The target is the bacterial spore coat polysaccharide biosynthesis protein SpsF.

Target sequence: MEFGANIGLNLRALKLLYPEQNQYAVEINSDAAGELRKHLRPENVFETSILEFEPLKASQGGCELVLIKGVLIHMDPEVLEQVYARLYEATRRYLMVCEYYNPTPVSVDYRGHKNRLFKRDFCGEILDLYPSLQLIDYGFMYHRDPGFPQDDVTWFLMERR

Starting minibinder: SLEEYFEKVIKKLSSFLSDEILSKLVKMYEDGEFESEEDINNVAEIIKIFLKSNKNLFKIFKR

All structures and binding effects described here were computed rather than measured.

## Variant 1: N41→D + E45→Q + I60→V

These mutations likely made the binder neither tighter nor looser than the starting design, which remained the running best. Q45 traded a salt bridge with target K69 for hydrogen bonds to K69 and Q150, and removed a negative charge beside target D151, effects that may have cancelled. D41 only grazed the target, while V60 kept target Y94 and added E64 and R93.

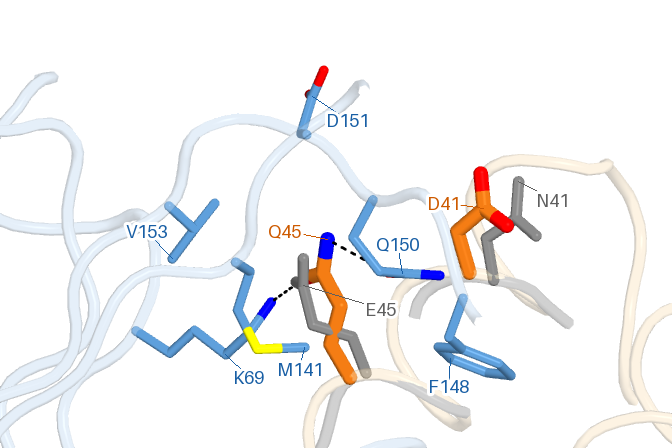
E45→Q and N41→D near target K69, Q150 and D151, with old side chains gray, new ones orange and target residues blue. Here and below, any dashes link polar atoms that lie close in one sampled model; the discussion ignores those that don't recur across predictions.

## Variant 2: E33→Y + F50→M

For this pair, predicted binding was steady, and neither mutation was kept. Y33 replaced the salt bridge to target R12 with a hydrogen bond and packing. M50 stayed on target L14 but exchanged L65, L67 and M96 for L17 and Y18, suggesting that this hydrophobic patch accepts more than one shape.

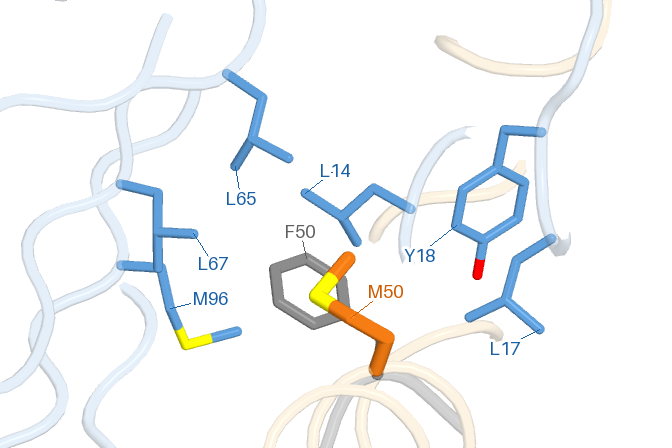
F50→M among target L14, L17, Y18, L65, L67 and M96.

## Variant 3: E45→M + F50→I + S53→V

Computed against the running best, this variant was flat for binding and was dropped. M45 lay against target K69 without the salt bridge, and I50 shifted toward target L17 and Y18. V53 reached beyond target W155 to D137 and L157, while binder N56 lost its hydrogen bond to D137. Added packing may have offset the polar losses.

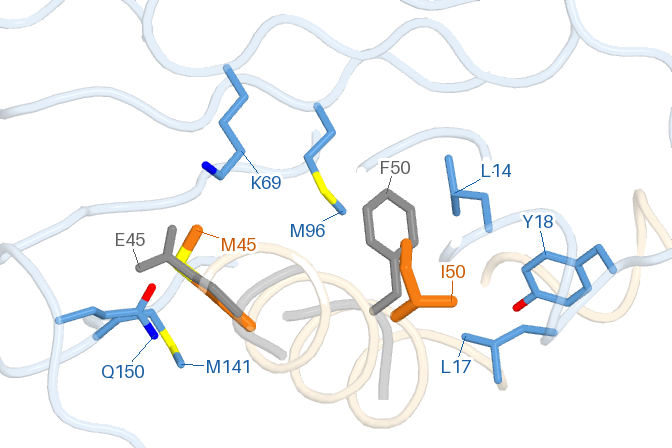
F50→I and E45→M with target L14, L17, Y18, K69 and M141.

## Variant 4: I49→A + L57→F

This variant's modelled hold was neither firmer nor looser, so the running best stood. Shortening I49 gave up target M96, C98 and M141, leaving only W155. F57 added target L65 to Y94 and L157, and binder N42 gained a hydrogen bond to target K69, perhaps compensating.

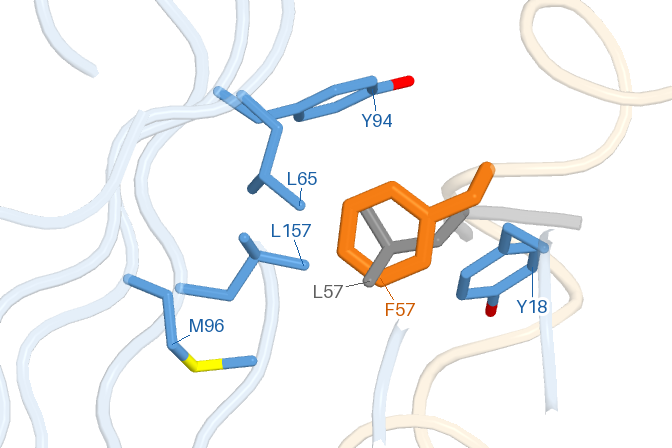
L57→F beside target L65, Y94 and L157.

## Variant 5: I46→N

I46→N likely made a tighter binder, and it became the running best. Isoleucine had rested against target N10, A13, L14 and K69; asparagine hydrogen-bonded to N10 and K69. An amide of similar size plausibly satisfied these polar neighbours as isoleucine could not. Binder N42 also bonded to K69, and binder F50 gained target A13 and L17 while leaving L65.

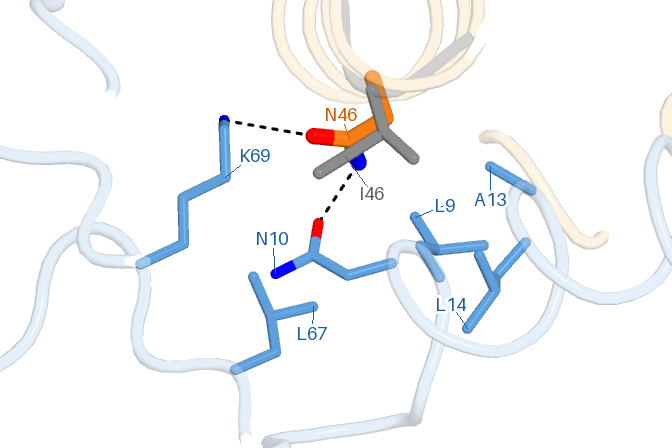
I46→N among target N10, A13, L14 and K69.

## Variant 6: N54→L

For N54→L, predicted binding was much lower, so asparagine stayed. Leucine surrendered a hydrogen bond to target Y18 to pack against L65 and M96. Farther away, target K69 lost its hydrogen bond from binder N42 and its salt bridge with binder E45, so accommodating leucine may have shifted the binder's third helix.

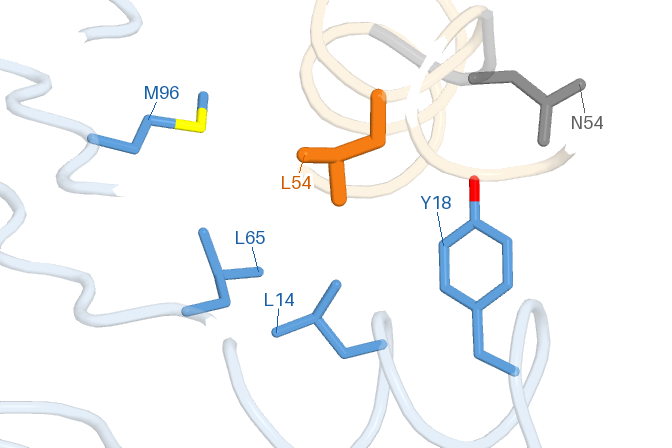
N54→L with target Y18, L65 and M96.

## Variant 7: L57→Y

Computed against the running best, L57→Y was strongly negative for binding and was discarded. Leucine had by now settled against target Y18 and L65. Tyrosine instead lay on target Y94, I136, D137 and L157, hydrogen-bonding to the I136 backbone, while binder N56 lost its contacts with Y94. Vacating leucine's site and disturbing a neighbour probably outweighed the new bond.

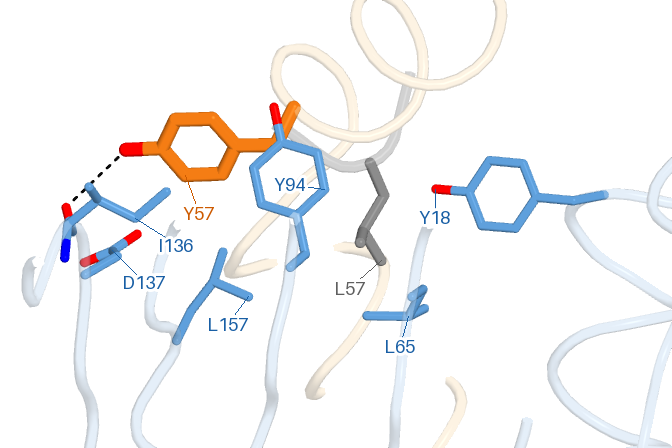
L57→Y with target Y18, L65, Y94, I136 and L157.

## Variant 8: N42→Q + N46→M + N56→Y

Judged against the running best, this variant's predicted hold was firmer, and all three mutations were carried forward. Y56 made the contacts that Y57 had made, including the bond to the target's I136 backbone, but without sacrificing binder L57. Q42 moved its hydrogen bond from target K69 to N10, and M46 gave up hydrogen bonding while adding target L67 to its packing. No variant separated their contributions.

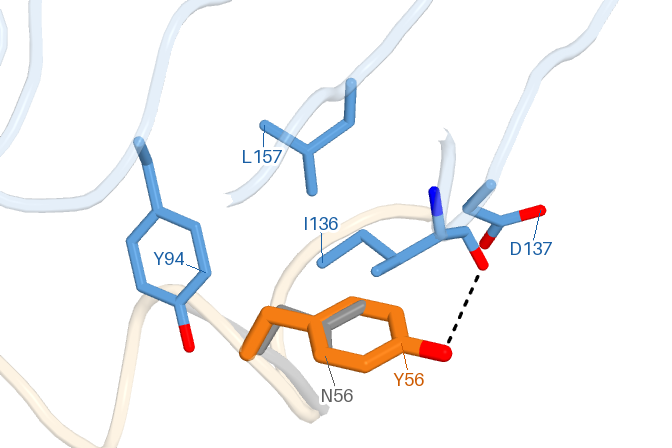
N56→Y against target Y94, I136, D137 and L157.

## Variant 9: Q42→N + E45→R + N54→S

These mutations likely left binding neither tighter nor looser, and were not kept. R45 exchanged the salt bridge with target K69 for hydrogen bonds to the target backbone at Y142, F148, Q150 and D151. The shorter N42 and S54 lost their bonds to target N10 and Y18, respectively, possibly cancelling any benefit.

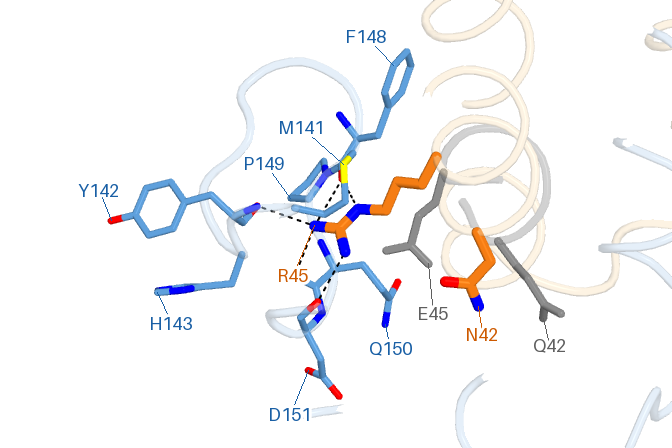
E45→R and Q42→N near target Y142, F148, Q150 and D151.

## Variant 10: K48→H + L57→I

For this pair, modelled binding was much lower, and the running best was unchanged. H48 still touched target M141 and F148 but lost the salt bridge to D145, as one would expect of a shorter, mostly neutral side chain. I57 kept leucine's partners, although its β-branching suits a helix less well. Either mutation could have been responsible.

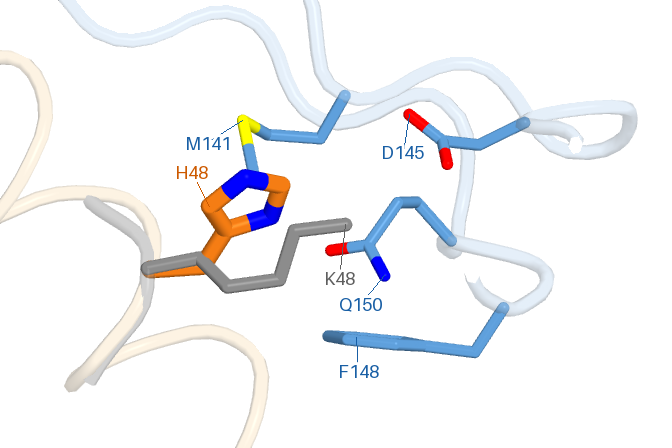
K48→H beside target M141, D145 and F148.

## Variant 11: F61→A

The computed outcome of F61→A was strongly negative, so phenylalanine was retained. From the binder's terminal loop, the ring had reached target L14, Y18, Q21 and L65; alanine reached only Y18. Binder F50 also lost target A13 and L17, suggesting that the ring both covered this largely hydrophobic patch and steadied nearby packing.

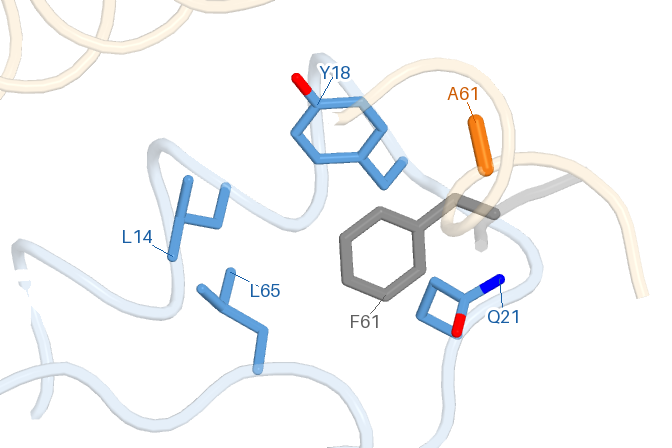
F61→A with target L14, Y18, Q21 and L65.

## Variant 12: I49→L + F61→V

Against the running best, this variant's predicted hold was looser, and it was set aside. L49 preserved the packing with target M96, M141 and W155, whereas V61, like alanine, touched only target Y18. The missing ring was the likelier cause, though binder E45 also lost its salt bridge to target K69.

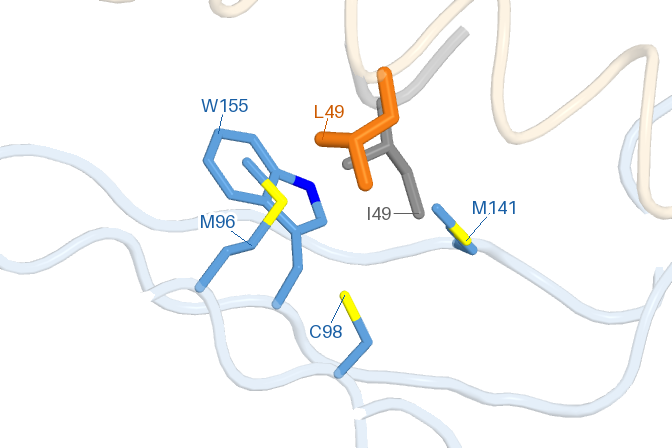
I49→L among target M96, M141 and W155.

## Variant 13: K24→R + F58→D

Together these likely made a tighter binder, which became the running best. K24 had simply leaned on target L16; R24 also hydrogen-bonded to its backbone and reached P19. F58 had scarcely met target Y18, whereas D58 hydrogen-bonded to it as binder N54 let go. Either new bond may have helped, as may binder I21's new packing against target L16 and L17.

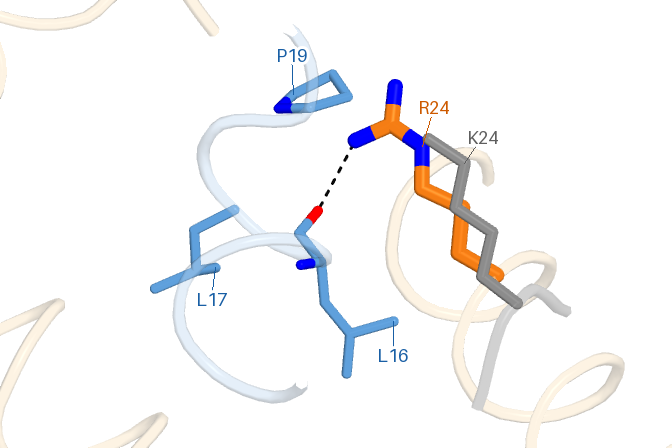
K24→R beside target L16, L17 and P19.

## Variant 14: M28→F + R63→L

For this pair, expected binding was lower, and neither was adopted. F28 touched target R12 and L16 just as methionine had, while L63 lost arginine's contact with target Y18. Binder I21 and L25 both came off target L16, so the rigid ring may have crowded the second helix, although its effect was not isolated.

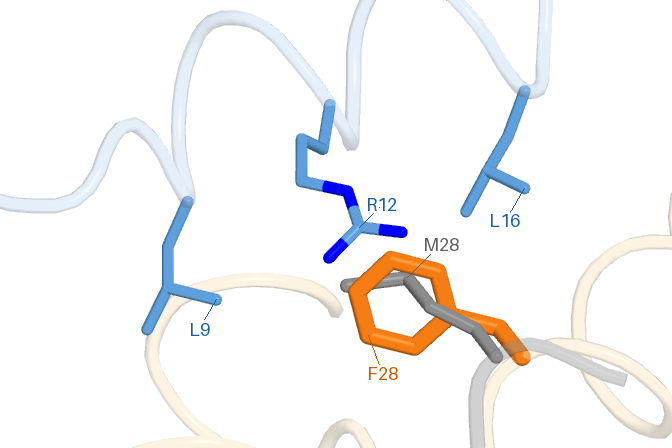
M28→F near target L9, R12 and L16.

## Variant 15: L57→Y + D58→T

Computed against the running best, this combination was negative for binding and was dropped. Y57 kept target L65 but left Y18 for Y94, M96 and L157, and binder Y56 lost its packing with Y94, again suggesting competition between neighbours. T58 touched target Y18 without aspartate's hydrogen bond, a role binder N54 resumed.

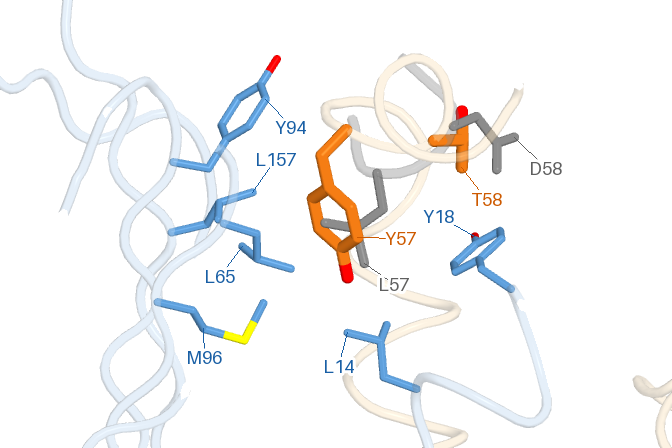
L57→Y and D58→T with target Y18, L65, Y94 and M96.

## Variant 16: F50→R + L57→E

This variant's modelled hold was far looser, leaving the running best in place. R50 kept target L14 and L17 and added Y18, but lost A13 and M96. E57 abandoned target Y18 and L65 and found no lasting partner. Both put charge against largely hydrophobic surface, where shedding water was probably costly.

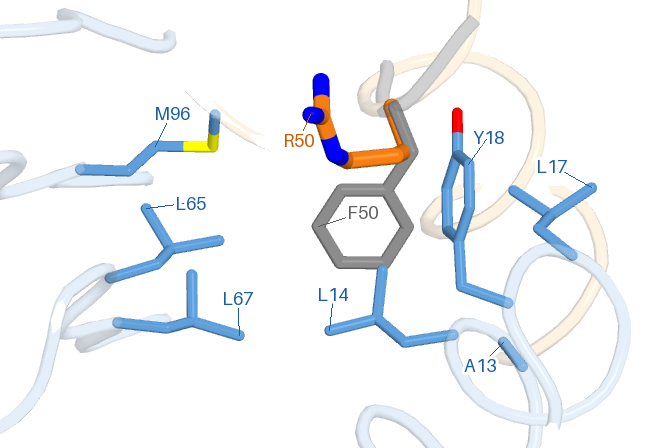
F50→R among target A13, L14, L17, Y18 and M96.

## The final design

Variant 13 was the best overall, carrying K24→R + N42→Q + I46→M + N56→Y + F58→D. It was predicted to bind far better than the starting design, with a confidently modelled interface.

Final sequence: SLEEYFEKVIKKLSSFLSDEILSRLVKMYEDGEFESEEDINQVAEMIKIFLKSNKYLDKIFKR

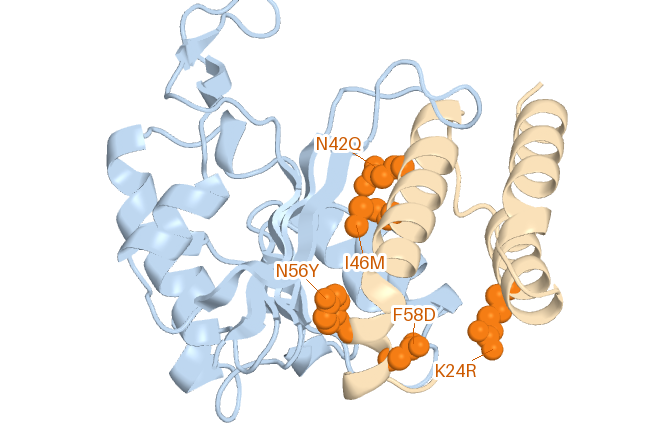
The final complex, with the target pale blue, the binder pale orange and side chains that differ from the start as orange spheres.

## What SpsF wants from a binder

The predictions favored hydrophobic side chains at binder positions 50, 57 and 61, covering target L14, L17, Y18 and L65. In combinations, position 50 tolerated methionine or isoleucine and 57 tolerated phenylalanine, but nothing tried improved on F50, L57 or F61. Alongside, binder I49 covered target M96, M141 and W155, and binder Y56 lay on target Y94 and bonded to the I136 backbone.

Around this core, the favored designs offered polar partners: binder K48 for target D145, Q42 for target N10, R24 for the target's L16 backbone, and N54 or D58 for target Y18. Most of that evidence came from combined mutations. Binder position 46 did better with asparagine than isoleucine and also accepted methionine, while 45 was permissive.

On the binder, the predictions argued against small residues at 61, leucine at 54 and tyrosine at 57, and against the pairs F50→R + L57→E, K48→H + L57→I and M28→F + R63→L.